The target is a zinc-finger domain-containing protein from Anaerolineae.

Target sequence: MSEDCMLNVSQVKKLVRTIVAFRHDEMTCEICFHALDRYVEMTLEGKNAAEAMPLVQSHLQGCTECGEEFQALLEALKAIEDAHEG

Starting nanobody, numbered sequentially along the chain: EVQLLESGGGLVQPGGSLRLSCAASGRIGIILTMAWFRQAPGKERELVSEILLTGRTNYADSVKGRFTISRDNSKNTLYLQMNSLKPEDTAVYYCNALIWQGRQATNYWGQGTLVTVSS

Predicted starting complex, target first:
């Protein structure tokens, strides 16, 4: 479990603001995770994933754990592609 | 907690066709790759074909032009269409999936389905 689940007061205030905004167009960590495969696929293809999937982009900027998950996944997929090329 | 179940194997004459299926079930994270491997008696397991998250496919030279890998993401099912089968294709065919589950990837394997190509 990452440090993002052990929040201080400043992080709690940010989380509350995120939850209030979320009731319209925001997403949870669970929903984000299930969209990461498409988001990462677009990133690897050189497409503008942030423009196509703005709710995922917003969540990745606001959640350190999901942001780190995305980076780790991206690195893993790049390594898989490199192994198959060569 | 992820289970892969192969089907579609059987006995077929040379030149015939078979379609293998592999259904993934359980708590599936993000599938990074899915693949078919095969193992003939007395031989090591070898990669037959694979499909990556991006849709890129790779084939062993021995099956290029005869086998086609595909997947149906709505059913989490992998397929291998096997045409122009040869006795050399006789083997147990295994489904493999590399699945991302929270910062790590784990390989899952099916139990295998037997394909026999014989007169």

All structures and binding effects described here are computed, and none has been measured.

What is the net effect on binding when the starting nanobody takes the CDR3 edits W100I and R103N?

Result: A large predicted loss, so both are dropped. W100 lies against target F33, A72, L73 and A76 and hydrogen-bonds to E69, while R103 forms salt bridges with target E68 and E69. Without the ring and the charge, no reliable binding pose emerges, though either edit could be responsible.

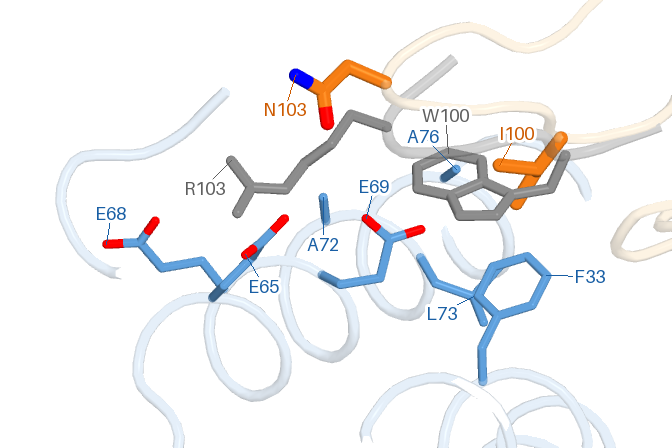
W100I and R103N overlaid on the earlier pose, with old side chains gray, new ones orange and target residues, including F33, E68 and E69, blue. These views use one predicted model apiece and draw its polar contacts as dashes; only those that persist from model to model count as bonds in the text.

Does the variant with R56K and N58K in CDR2 bind less or more avidly than the starting design?

Result: More avidly, by prediction, and it becomes the best design so far. K56 preserves the salt bridges to target E81 and E85. K58 rests against target H84, which asparagine only grazed. That added reach may explain the gain, although the edits come as a pair.

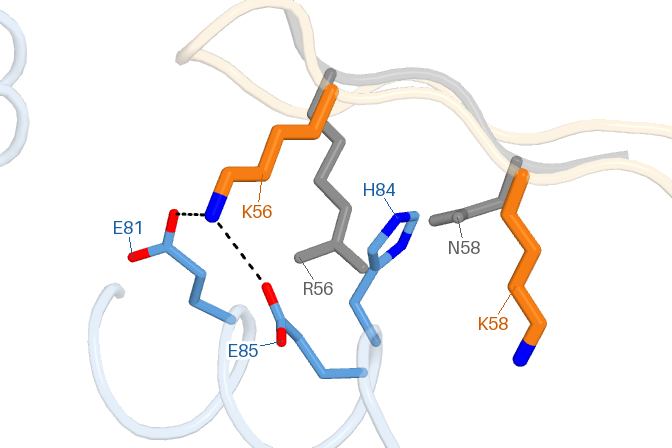
R56K and N58K beside target E81, H84 and E85.

How do I30V, L32T, L52I and T57S affect affinity?

Result: Predicted affinity falls sharply, and none is kept. In CDR1, I30 covers target F33, L36 and D37, and L32 covers L77 and I80. In CDR2, L52 meets target E81 and H84, and T57 brushes H84. The variant has no dependable pose, perhaps because several packing side chains shrink or change shape at once.

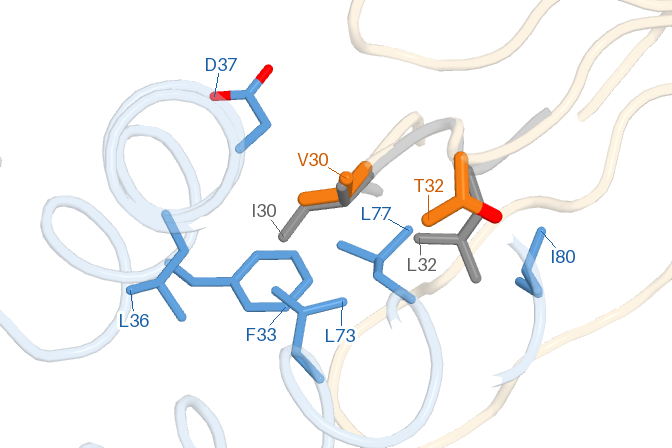
I30V and L32T overlaid on the earlier pose near target F33, L36, L77 and I80.

In which direction do L32E and L98K push binding?

Result: Steeply downward in the prediction, so both are discarded. L32 packs against target L77 and I80, and L98 in CDR3 skims I80. Charges are probably costly on this nonpolar patch, and the variant finds no convincing placement.

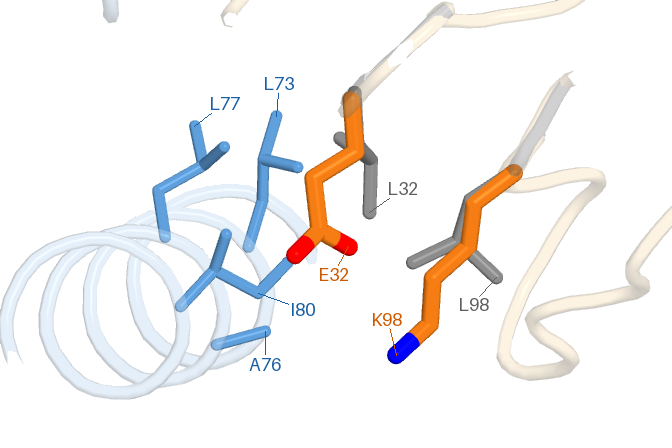
L32E and L98K overlaid on the earlier pose near target L77 and I80.

What is the call on I28D, L52Q, G102D and R103N: keep, cut or indifferent?

Result: Cut; modelled binding is far worse, with no trustworthy pose. I28 and G102 make only glancing contact, but L52 packs on target E81 and H84, and R103 pairs with E68 and E69. Removing that positive charge while adding an aspartate nearby plausibly suits these glutamates poorly.

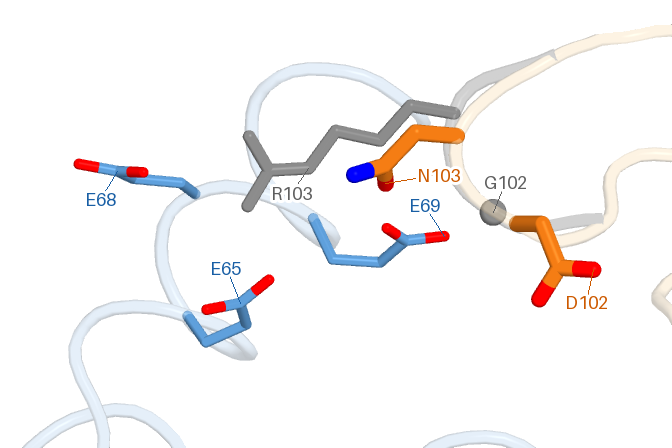
R103N and G102D overlaid on the earlier pose near target E65, E68 and E69.

Is the I30A variant a stronger or weaker binder than the best design so far?

Result: Much weaker, as predicted, so I30 stays. This edit alone leaves the pose uncertain. Alanine is presumably too short to cover target F33, L36 and D37.

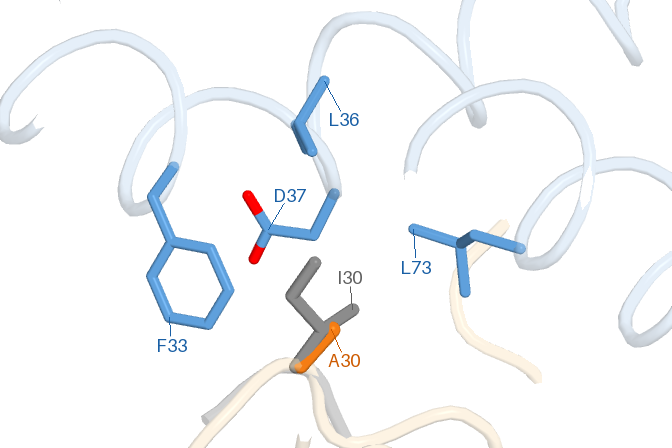
I30A beside target F33, L36 and D37.

What is the net effect of I30P with T54A?

Result: A predicted loss, and both are set aside. P30 still meets target F33 and D37 but trades L36 for L73. In CDR2, A54 gives up threonine's packing on target L44. Either change could loosen the fit.

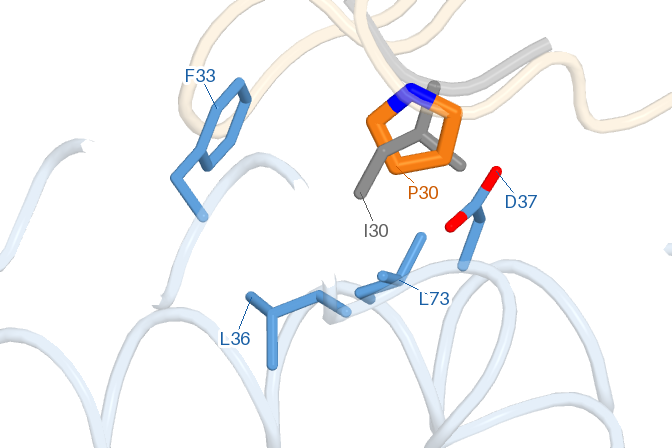
I30P beside target F33, L36, D37 and L73.

Does the L32M variant bind less or more avidly than the best design so far?

Result: More avidly in the model, and the edit is carried forward. M32 keeps target L77 and I80 and also reaches A76, although W100 stops packing on E69. The flexible, nonpolar methionine seems to fit this helix face more fully.

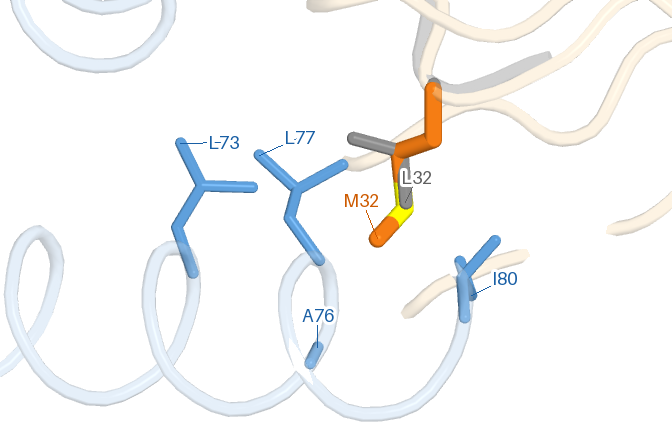
L32M beside target A76, L77 and I80.

How does E50W affect affinity?

Result: Computed affinity drops greatly, so E50 remains. This CDR2 glutamate hydrogen-bonds to target H84 and packs against it. Tryptophan cannot accept such a bond and may crowd the site, and no reliable pose results.

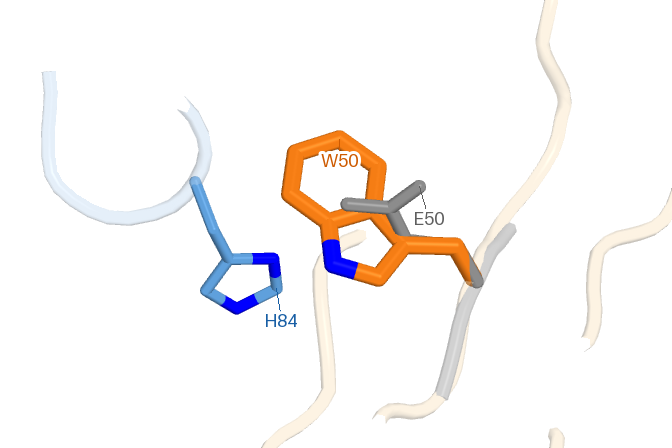
E50W overlaid on the earlier pose near target H84.

Which way do I30L, L52W, K56R and T57I push binding?

Result: Far downward, by prediction, and all are dropped. I30 sits on target F33, L36 and D37, while the CDR2 positions meet target E81, H84 and E85. Reshaping I30 or enlarging L52 could cause a clash, but without a credible pose the cause stays open.

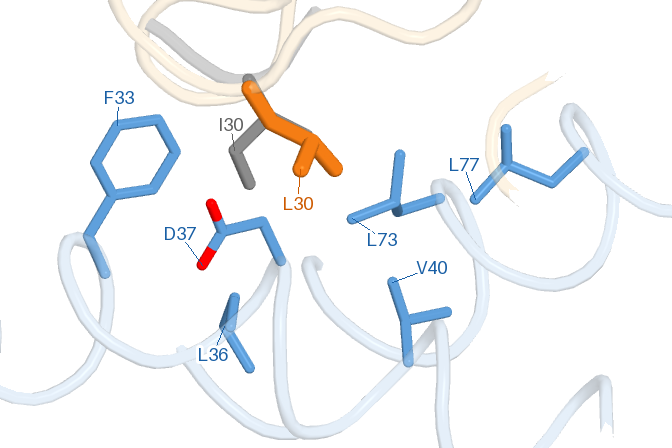
I30L overlaid on the earlier pose near target F33, L36 and D37.

Should L52F, T54F, T57H and R103W be kept, cut or met with indifference?

Result: Cut; predicted binding worsens greatly and the placement is uncertain. Rings replace T54, which hydrogen-bonds to target E81, and R103, which pairs with E68 and E69, as well as L52 and T57 beside target H84. Lost polar bonds and added bulk may both matter.

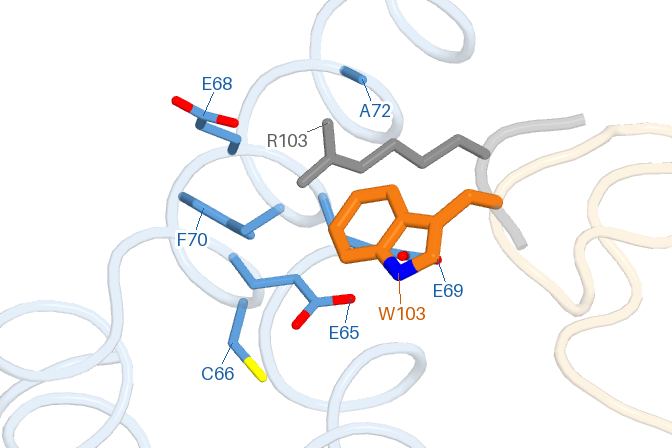
R103W overlaid on the earlier pose near target E65, E68 and E69.

Is the variant with M32L, L53I, K58N and R103K stronger or weaker than the best design so far?

Result: Much weaker in the computation, so none is adopted. L32 exchanges target A76 for L73, I53 exchanges E41 for D37, and N58 hardly reaches H84. K103 holds no lasting contact, suggesting that charge alone may not replace arginine at target E68 and E69. The loss cannot be pinned on one edit.

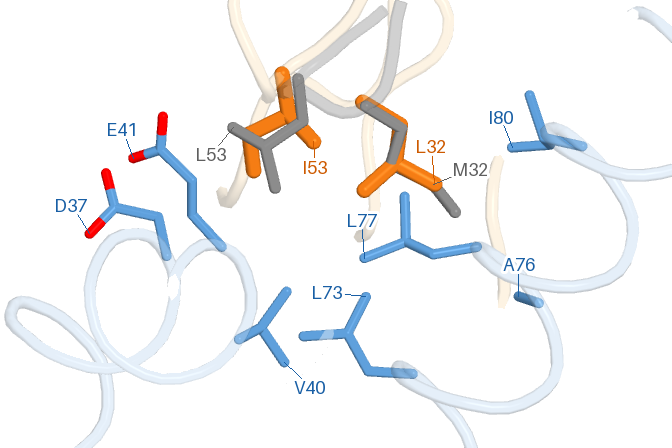
M32L and L53I beside target D37, E41, A76 and L77.

What is the net effect of T57I alone?

Result: No net predicted effect, and the best design so far stands. The backbone hydrogen bond from position 57 to target H84 disappears, as does E50's packing on H84, apparently at little cost.

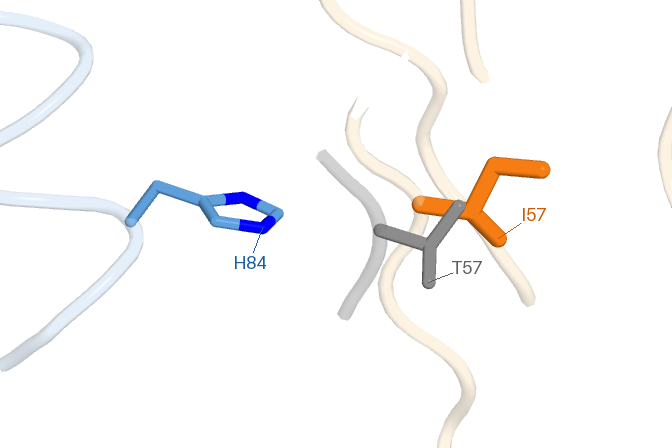
T57I beside target H84.

Does the T33R variant bind less or more avidly than the best design so far?

Result: About equally avidly, as modelled, so it is not adopted here. T33 in CDR1 packs on target I80, whereas R33 makes no steady contact. The nanobody's L98 now meets I80, which may compensate.

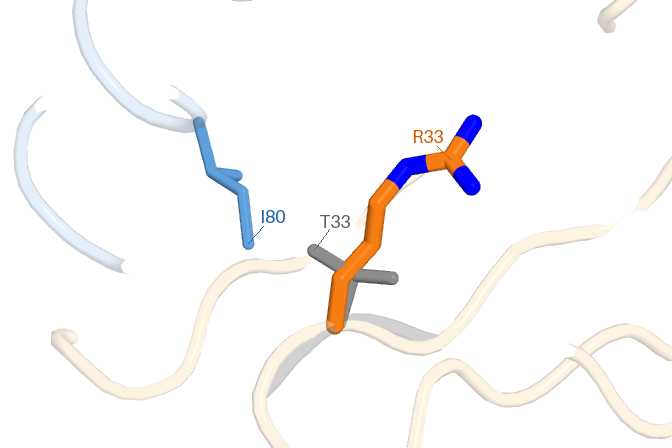
T33R beside target I80.

How do T54R and G102N affect affinity?

Result: There is no discernible effect on predicted affinity, and the best design so far is unchanged. R54 replaces a hydrogen bond to target E81 with a salt bridge, bonds to the L44 backbone and packs on L44 and E45. N102, like glycine, only grazes target E69. The richer contacts do not explain the flat outcome.

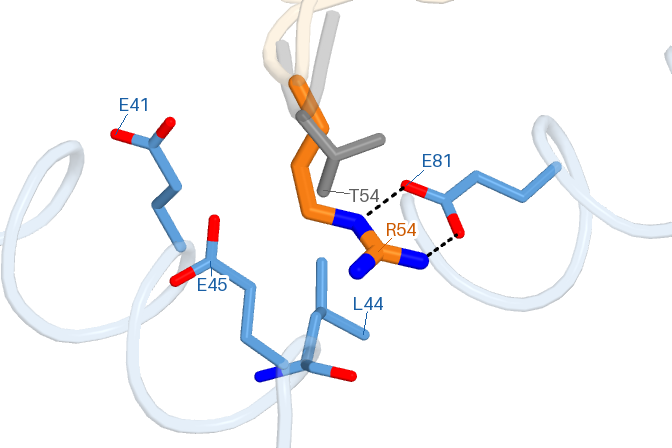
T54R beside target L44, E45 and E81.

In which direction do T33Y, L52S, L53M and W100F push binding?

Result: Sharply downward in the model, with no dependable pose, so all are discarded. T33, L52 and L53 pack along the target helix bearing L77, I80 and H84. Serine offers less packing surface than leucine, and phenylalanine cannot make W100's hydrogen bond to target E69; both are possible causes.

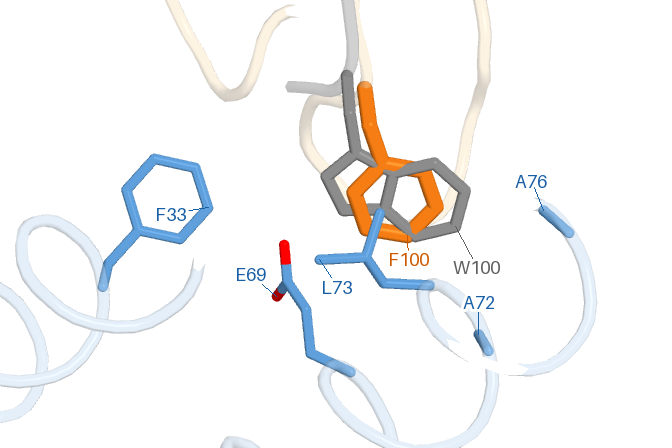
W100F beside target F33, E69, A72, L73 and A76.

What is the call on T33R, T54R, T57I and G102N together: keep, cut or indifferent?

Result: Keep; predicted binding improves, making this the best design so far. R54 again engages target L44, E45 and E81, while R33, I57 and N102 touch little or nothing. Elsewhere, L52 and L98 gain packing on target I80, and K56 on H84. Edits that were neutral in smaller sets may together seat the loops better.

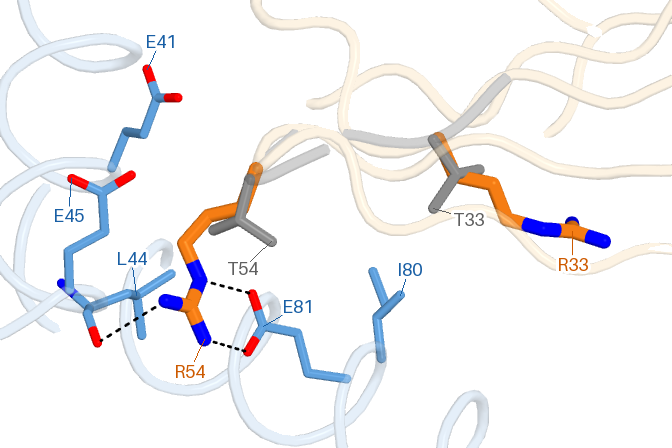
T54R and T33R beside target L44, E45, I80 and E81.

Is the K58N variant stronger or weaker than the best design so far?

Result: Far weaker, by prediction, so K58 stays. Lysine packs on target H84 and hydrogen-bonds to its backbone, while asparagine scarcely reaches it. K56 also loses its salt bridge to target E81 and its packing on H84, so K58 appears to steady its neighbour too.

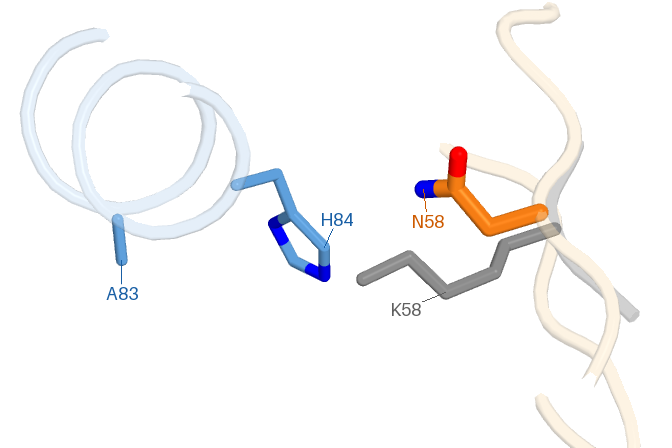
K58N beside target A83 and H84.

What is the net effect of I30W?

Result: A large predicted loss, and the edit is dropped. W30 retains target D37 but leaves F33 and L36 for V40, L73 and L77. W100 also loses target F33, and R54 loses E45. The position seems to need isoleucine's particular fit, which extra bulk does not supply.

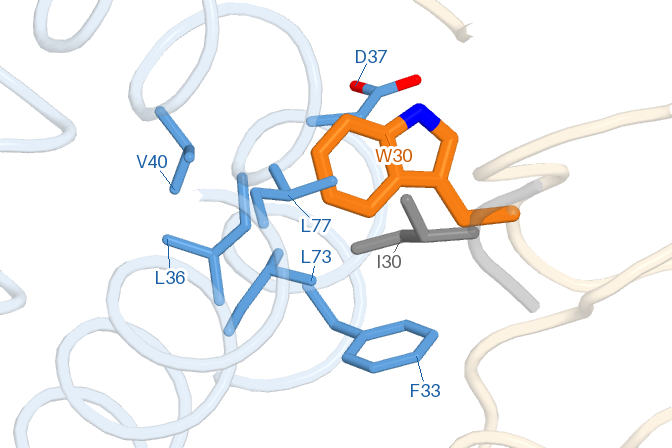
I30W beside target F33, L36, V40, L73 and L77.

The best design overall carries L32M, T33R, T54R, R56K, T57I, N58K and G102N. It is predicted to bind far better than the start, with a confidently modelled interface.

Final sequence: EVQLLESGGGLVQPGGSLRLSCAASGRIGIIMRMAWFRQAPGKERELVSEILLRGKIKYADSVKGRFTISRDNSKNTLYLQMNSLKPEDTAVYYCNALIWQNRQATNYWGQGTLVTVSS

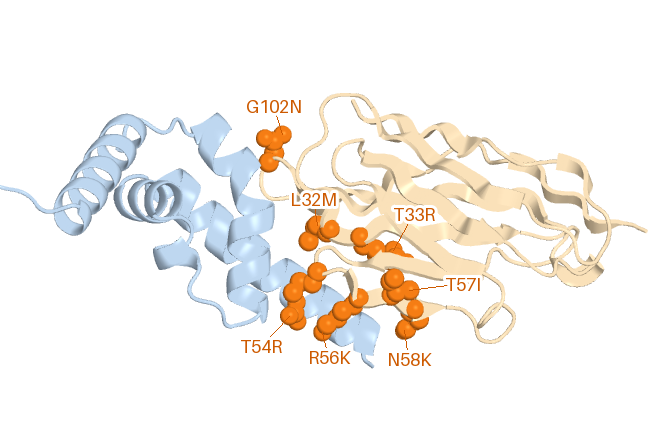
The final complex, with the target pale blue, the nanobody pale orange and side chains that differ from the start as orange spheres.

The predictions favor a binder that covers the target's nonpolar helix faces and offers positive charge to the surrounding glutamates. For packing, they favor I30 on target F33 and L36, M32 on A76, L77 and I80, and leucines at 52, 53 and 98 along L77 to H84. W100 spans target F33, A72, L73 and A76 and bonds to E69. Target H84 is best served by E50's hydrogen bond and the long K58, while R54, K56 and R103 pair with target E81, E85 and E68.

Nanobody positions 33, 57 and 102 tolerate the changes adopted. The predictions most directly discourage shrinking or enlarging I30, putting tryptophan at 50 and shortening K58 to asparagine. On evidence from combined edits only, they also discourage charges at 32 and 98 and replacing L52, W100 or R103.